The target is a universal stress protein from the Bacteroidota/Chlorobiota group.

Target sequence: MKLRKVLVTTDLSDESRSAVEYAAWLAEGHGAEVVLLYCVDNIPSVAYHTVDLTFDRFREELVRQERRRLDAFAASFGKRLPVPLTVVMTEGNASAAILRYAEKHRIDQIVMNTHGRTGIQHAVLGSIAEKVVRHAPCPVTTIRSASPPRPRSSGKRVSSR

Starting binder: GLREELERLIEELKELDPFFAELMEDVLEFFDRGKSHIGMMFINYVVEEYRETPKKDPEILEVLEEFRKVLTEFYEELKKESGERSGQ

The predicted pose of the binder on its target:
């Protein structure tokens, strides 16, 4: 069993940080690389009803701003992660983008949070995670937005408790 | 509250032009999904592009600008609540 590539997804929320940290811990333990994937949402459904408004400039500015936000999010981990992140941004339907990326790049493990930014608290999984779990070409680890297990803490010492 | 005012403005837009009411409903959906920054970008884009439209309806523009104003206040409240609870 070789774990060479771990894909972790984010919606750039603070809640998604736990999945990134978990993926980095998992990857270090196996000498694997980590890909951080962010999918920029499609323009709202009303765009299919728009007749005279052009959204090309809006789309360009959105992508530019979201790239800056993603880069800042990734940089905010600094050197605290035990492995570097390969940062990837895509556009479109999030679950489809995650699944396509995982297959194309032979991802060995997907890591994601159970819920997105808004969180549907009465549901077990958010809609994106549910679709990914059902269709993924590899194992999927879902993380609640609680603190992740500490990397390499199985010999958990002491005191931080 | 501010959310109720936004919903009232959407109802006003429905009587003027349902297309713009749908756009503003999508803006609120961005907020509900935790993507308020995208919602703010979208409302700003819609208002500015409509202001430059030669055949614009000034009544519609007025309601859109009021929607943006109220939404901006709502956005700032959401940011303040988040920052106030940072805890460090």
């Amino acid at each position: 069993m070789k774990l060479r590539k771990v894909l972790v997804t984010t919606d750039l929320s603070d809640e998604s940080r736990s999945a990134v940290e978990y993926a980095a811990w998992l990857a270090e333990g196996h000498g694997a690389e980590v890909v951080l994937l962010y999918c920029v949402d499609n323009i709202p459904s009303v765009a299919y009803h728009t007749v005279d408004l052009t959204f090309d400039r809006f789309r360009e500015e959105l992508v530019r701003q979201e790239r800056r936000r993603l880069d800042a999010f990734a940089a905010s981990f600094g050197k605290r992660l035990p492995v570097p992140l390969t940062v990837v941004m895509t556009e479109g339907n999030a679950s489809a983008a995650i699944l396509r990326y995982a297959e194309k790049h032979r991802i060995d493990q997907i890591v994601m949070n159970t819920h997105g930014r808004t969180g549907i608290q009465h549901a077990v999984l958010g809609s994106i995670a549910e679709k990914v779990v059902r269709h993924a070409p590899c194992p999927v680890t879902t993380i609640r937005s609680a603190s992740p297990p500490r990397p390499r803490s199985s010999g958990k010492r002491v005191s931080s408790r | 509250g501010l959310r109720e005012e936004l919903e009232r403005l959407i109802e006003e837009l429905k009587e003027l032009d349902p297309f713009f009411a749908e756009l503003m409903e999508d803006v609120l959906e961005f907020f509900d999904r935790g993507k308020s920054h995208i919602g703010m970008m979208f409302i700003n884009y819609v208002v500015e592009e409509y202001r430059e439209t030669p055949k614009k309806d000034p009544e519609i523009l007025e309601v859109l600008e009021e929607f943006r104003k109220v939404l901006t206040e709502f956005y700032e409240e959401l940011k303040k609540e988040s920052g106030e609870r940072s805890g460090q």

Every structure and binding effect described here is a computed prediction, not a measurement.

Would F42L make the binder better?

Prediction: Probably, yes. Phe42, in the binder's third helix, rests against the target's Phe55 and Phe58. The smaller leucine keeps Phe58 and the pose shifts, bringing binder Leu23 to Phe55 and binder Phe20 to target Leu53. Binder Thr53 also gains a hydrogen bond to the target's backbone at Asp52. Less bulk may let the surrounding surfaces settle together. This mutant becomes the working design.

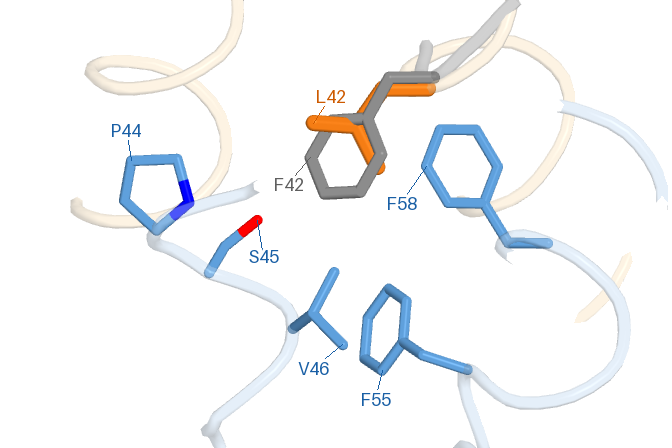
F42L near target Pro44, Phe55 and Phe58, with the old side chain gray, the new one orange and target residues blue. Each close-up shows one of several predicted models, with close polar atoms joined by dashes; the discussion ignores those that don't recur across predictions.

With F30Y, is binding to the target tightened or loosened?

Prediction: Seemingly neither. Phe30, in the binder's second helix, lies against target Ile43 and Pro44. Tyrosine keeps Pro44 and trades Ile43 for a hydrogen bond to the backbone of target Asn42. As the pose shifts, binder Glu22 meets target Val46, while binder Phe19 leaves target Leu53. The gains and losses may cancel, and Phe30 stays.

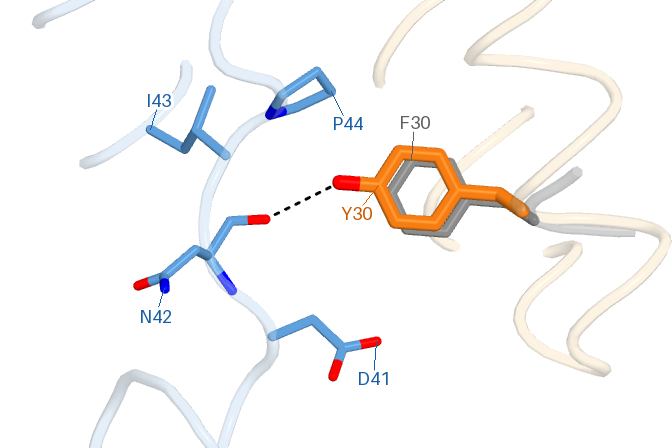
F30Y beside target Asp41, Asn42, Ile43 and Pro44.

Does M41V compromise binding relative to the working design?

Prediction: Yes, severely. The binder's Met41, in the third helix, nestles among target Phe58, Glu61, Leu62 and Gln65. With valine, no reliable bound arrangement emerges. A short side chain that branches close to the backbone probably cannot follow methionine's path, and it suits a helix less well. The edit is dropped.

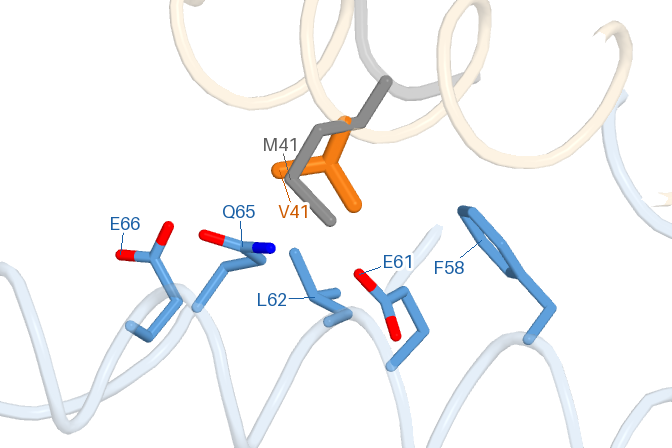
M41V with target Phe58, Glu61, Leu62 and Gln65.

Does I38K leave the binder better or worse than the working design?

Prediction: Much worse. Ile38, in the binder's third helix, makes a hydrophobic contact with target Leu62. The lysine mutant cannot be placed on the target with any certainty. Acidic target residues lie nearby, but burying a charge against a leucine likely costs more than they can repay. Ile38 stays.

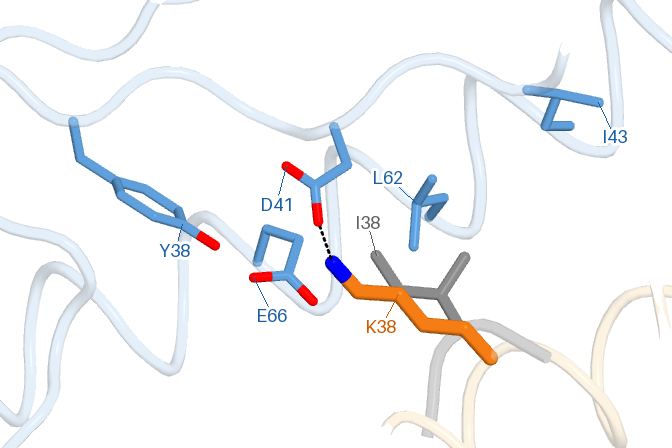
I38K near target Asp41, Ile43, Leu62 and Glu66.

M41H: keep or toss, binding-wise?

Prediction: Toss; binding worsens sharply. As with valine, there is no trustworthy complex to inspect. Histidine's stiff, polar ring is presumably a poor substitute for a flexible, greasy chain that can bend between target Phe58 and Leu62.

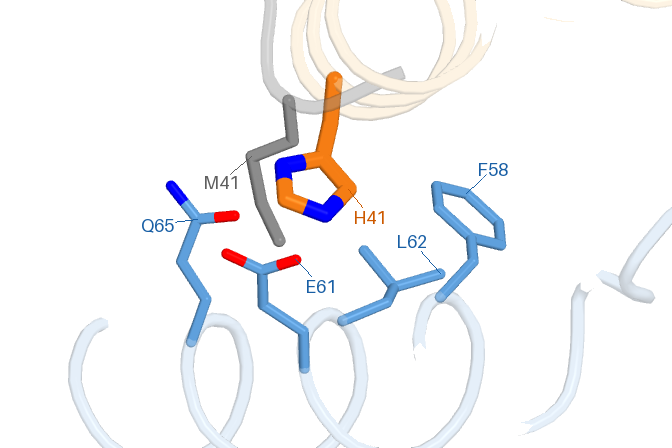
M41H among target Phe58, Glu61, Leu62 and Gln65.

Would F19I make the binder better?

Prediction: Probably, yes. In the working design, Phe19 of the binder's second helix leans on target Tyr48 and Leu53. Isoleucine only grazes target Val46, His49 and Thr50. Elsewhere, binder Glu22 gains target Val46 and binder Phe30 gains target Asp41, while the Leu23 contact and Thr53 hydrogen bond that came with F42L disappear. These exchanges do not clearly explain the gain, though shedding the ring may ease the fit. F19I joins the working design.

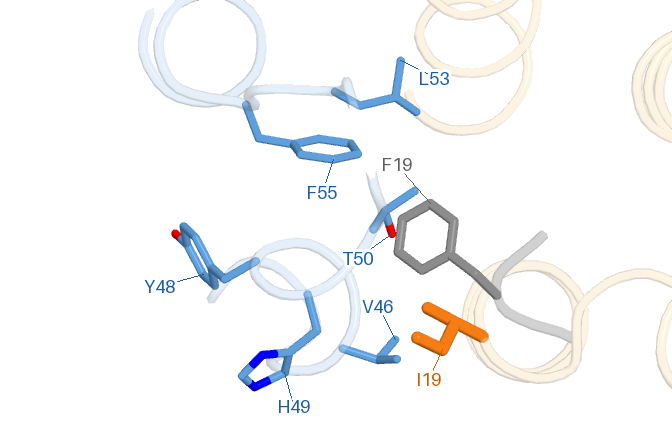
F19I beside target Val46, Tyr48, His49, Thr50 and Leu53.

With H37F, is binding tightened or loosened?

Prediction: Loosened, by the look of it, and greatly. His37, in the binder's third helix, hydrogen-bonds to target Glu66 and Arg69. Phenylalanine still lies against Arg69 and also touches target Gln65, but its ring has no nitrogens to make those bonds. Leaving the charged residues without their partner is the likely cost, so His37 stays.

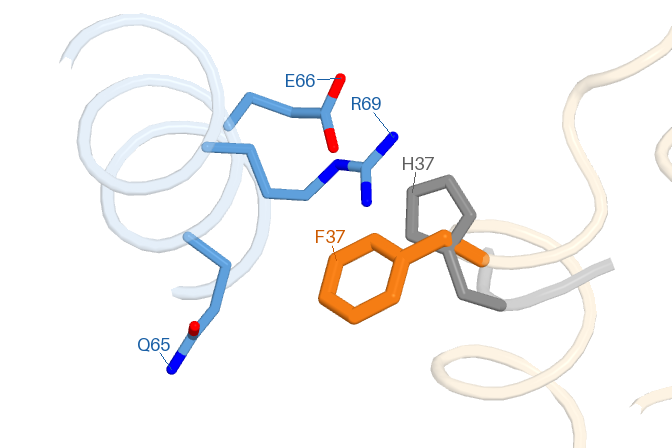
H37F facing target Gln65, Glu66 and Arg69.

Does M41A compromise binding relative to the working design?

Prediction: Yes, it does. Alanine retains target Phe58 but falls short of Glu61, Leu62 and Gln65, which suggests that methionine's reach matters. The loss is milder than with valine or histidine, perhaps because alanine merely leaves a gap where they add an awkward shape or polarity. Met41 stays.

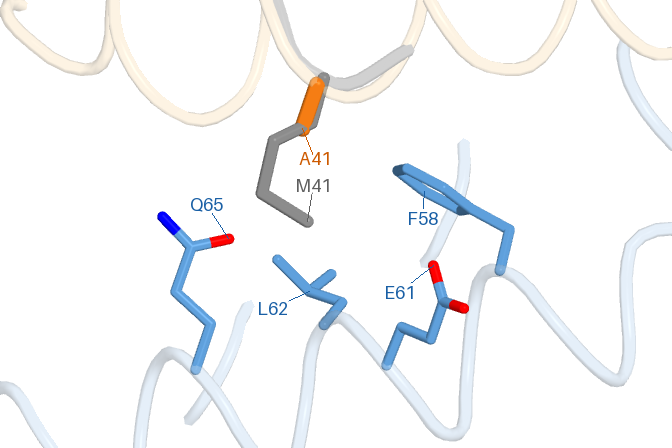
M41A with target Phe58, Glu61, Leu62 and Gln65.

Is binding better or worse with E49D?

Prediction: Far worse. Glu49, in the binder's third helix, forms a salt bridge with target Arg57. Aspartate, one carbon shorter, touches target Val51 instead. The pose shifts, and binder Phe20, Phe30 and Leu42 lose their contacts with target Leu53, Asp41 and Pro44, respectively. This wider disturbance may matter more than the bridge itself, and aspartate is also less at home in a helix. The edit is discarded.

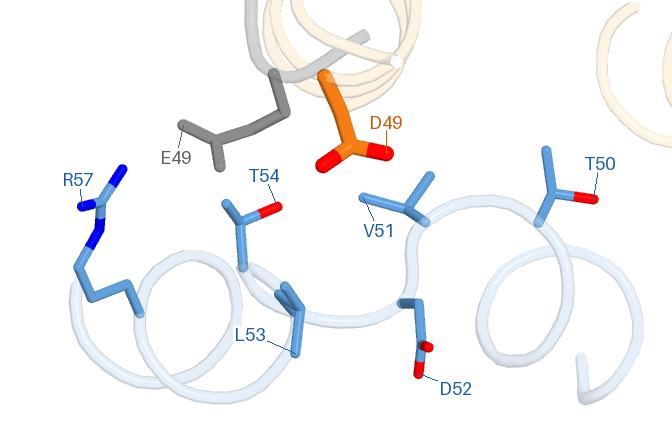
E49D near target Val51, Leu53 and Arg57.

Y45H: keep or toss, binding-wise?

Prediction: Toss; binding worsens. Tyr45, in the binder's third helix, hydrogen-bonds to the backbone of target Thr54 and lies against target Phe55, Arg57 and Phe58. Histidine preserves the bond and touches both phenylalanines, but loses Arg57. Binder Val46 gains target Leu53, and the binder's Thr53 hydrogen bond returns, yet these do not compensate. The smaller, more polar ring probably covers this aromatic patch less well.

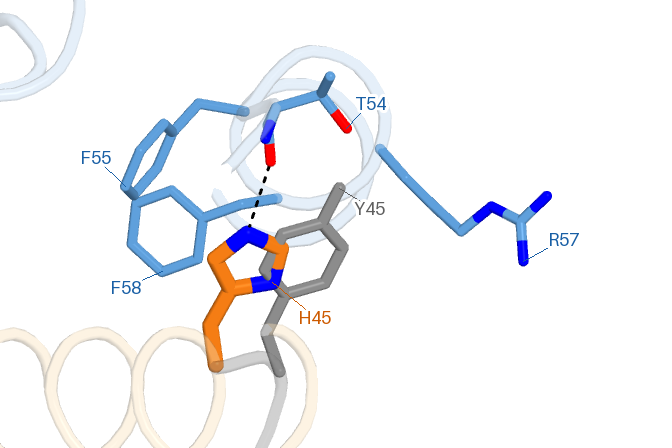
Y45H against target Thr54, Phe55, Arg57 and Phe58.

Would L42M make the binder better?

Prediction: Probably not; it looks worse. In the current working design, binder Leu42 touches target Pro44, Phe55 and Phe58. Methionine holds only Phe58, although binder Val46 picks up target Leu53. Since leucine also beats phenylalanine here, its compact, forked shape seems to count for more than greasiness alone. Leu42 stays.

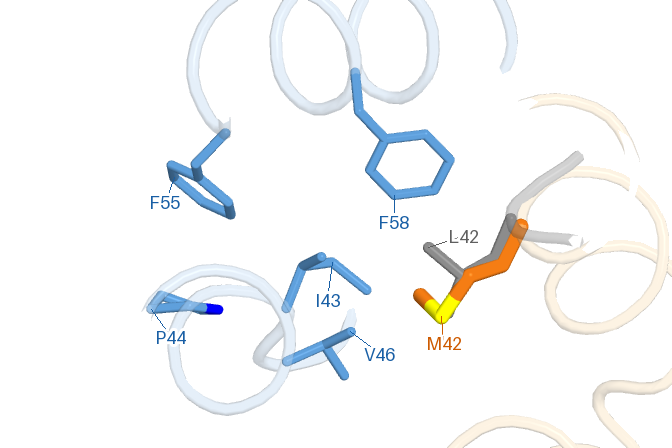
L42M near target Pro44, Phe55 and Phe58.

With I19L, is binding tightened or loosened?

Prediction: Loosened, by the look of it. Like isoleucine, leucine brushes target Val46 and His49, but it misses Thr50. The two side chains are the same size, so where they branch may matter, though such faint contacts offer little explanation. Ile19 stays.

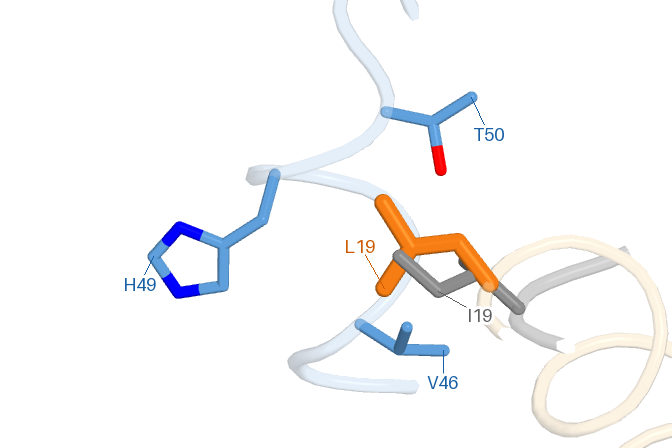
I19L beside target Val46, His49 and Thr50.

Does Y45L compromise binding relative to the working design?

Prediction: Yes, badly. No dependable binding mode is found for this mutant. Leucine offers neither a flat ring for target Phe55 and Phe58 nor a hydrogen bond for the Thr54 backbone. Histidine offers both and does less harm, suggesting that this site wants an aromatic side chain with a polar group. Tyr45 stays.

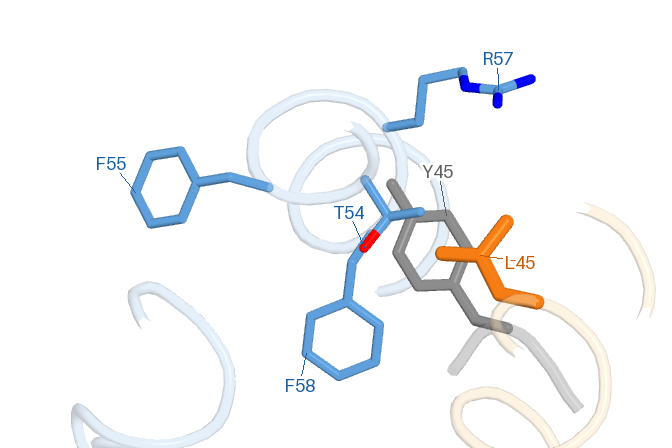
Y45L with target Thr54, Phe55, Arg57 and Phe58.

Does D26S leave binding better or worse than in the working design?

Prediction: Better. Asp26, in the binder's second helix, sits against target Pro44, and serine does the same, so the contacts do not account for the improvement. One possibility is that a small neutral residue is easier to bury than a carboxylate beside proline's nonpolar ring. D26S is carried forward.

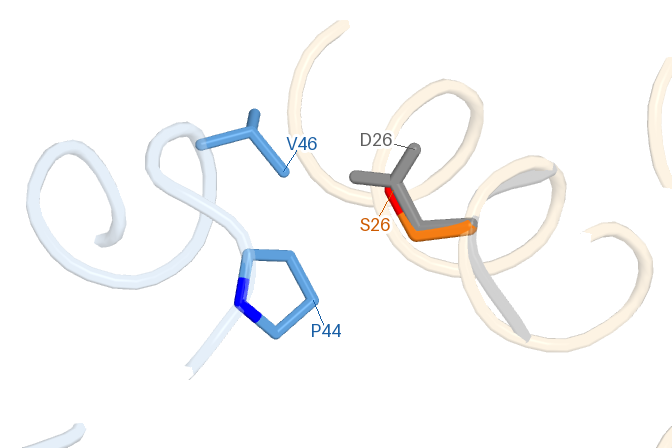
D26S beside target Pro44 and Val46, with the old binder laid onto the new pose.

F30Y, on this updated working design: keep or toss, binding-wise?

Prediction: Either; binding looks about equal. Binder Phe30 now touches target Asp41 and Pro44, while tyrosine touches only Pro44 and does not form the hydrogen bond seen earlier. With or without that bond, the hydroxyl seems to add little. The working design retains Phe30.

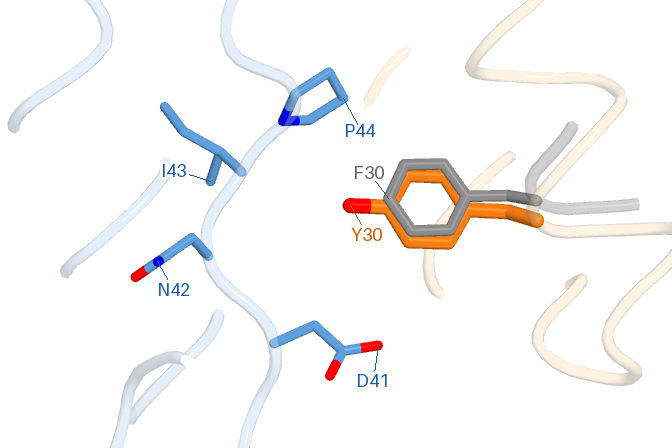
F30Y near target Asp41, Asn42, Ile43 and Pro44.

Would E49K make the binder better?

Prediction: Probably not; it looks unchanged. Lysine gives up the salt bridge to target Arg57 and only skims target Leu53. Binder Tyr45 also loses Arg57, and binder Gly34 loses its backbone hydrogen bond to target Arg117. The contacts do not explain why this costs so little, but the bridge appears dispensable. The trouble with aspartate may therefore lie in its short side chain and the accompanying change of pose. Glu49 stays.

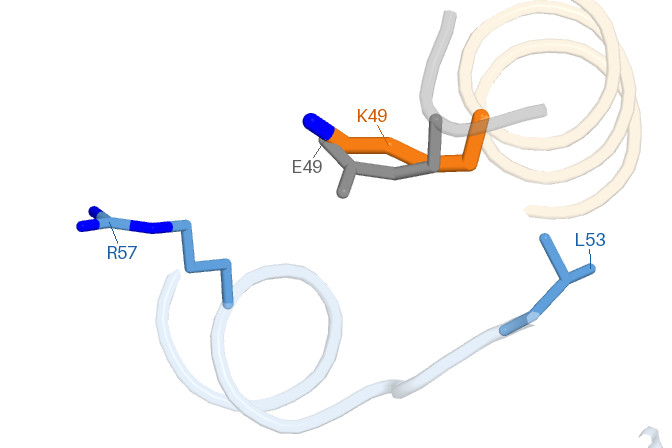
E49K with target Leu53 and Arg57.

The best design overall combines F19I/D26S/F42L. It is predicted to bind far better than the starting binder, and its interface is modelled with confidence.

Final binder: GLREELERLIEELKELDPIFAELMESVLEFFDRGKSHIGMMLINYVVEEYRETPKKDPEILEVLEEFRKVLTEFYEELKKESGERSGQ

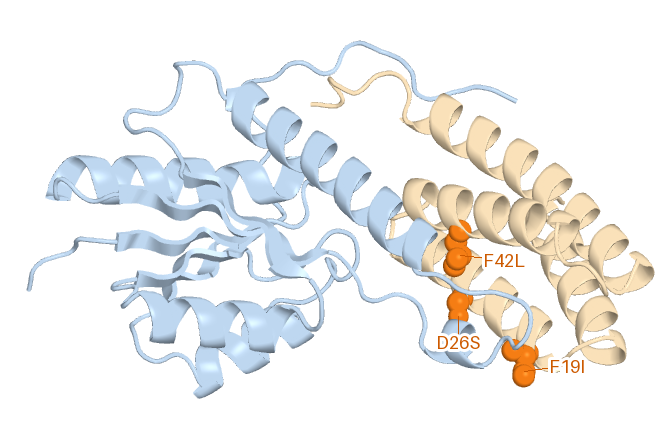
The whole final complex, with the target pale blue, the binder pale orange and side chains that differ from the start as orange spheres.

For this target, the predictions favor a closely fitted hydrophobic center supplied by the binder's third helix. That means a long, flexible methionine at 41 reaching target Phe58 and Leu62, a nonpolar isoleucine at 38 against Leu62, and a compact leucine at 42 against Pro44, Phe55 and Phe58. On either side, they favor rings that can hydrogen-bond: histidine at 37 for target Glu66 and Arg69, and tyrosine at 45 for the Thr54 backbone and the neighboring phenylalanines.

Along the binder's second helix, the predictions prefer less bulk or charge, with isoleucine at 19 and serine at 26, while position 30 takes phenylalanine or tyrosine. Position 49 accepts a long side chain of either charge.

They argue against lysine at 38, aspartate at 49, short or polar replacements at 41, and giving up either the hydrogen bonds at 37 or the large ring at 45. Even swaps that look conservative, such as leucine at 19 or methionine at 42, are expected to weaken binding.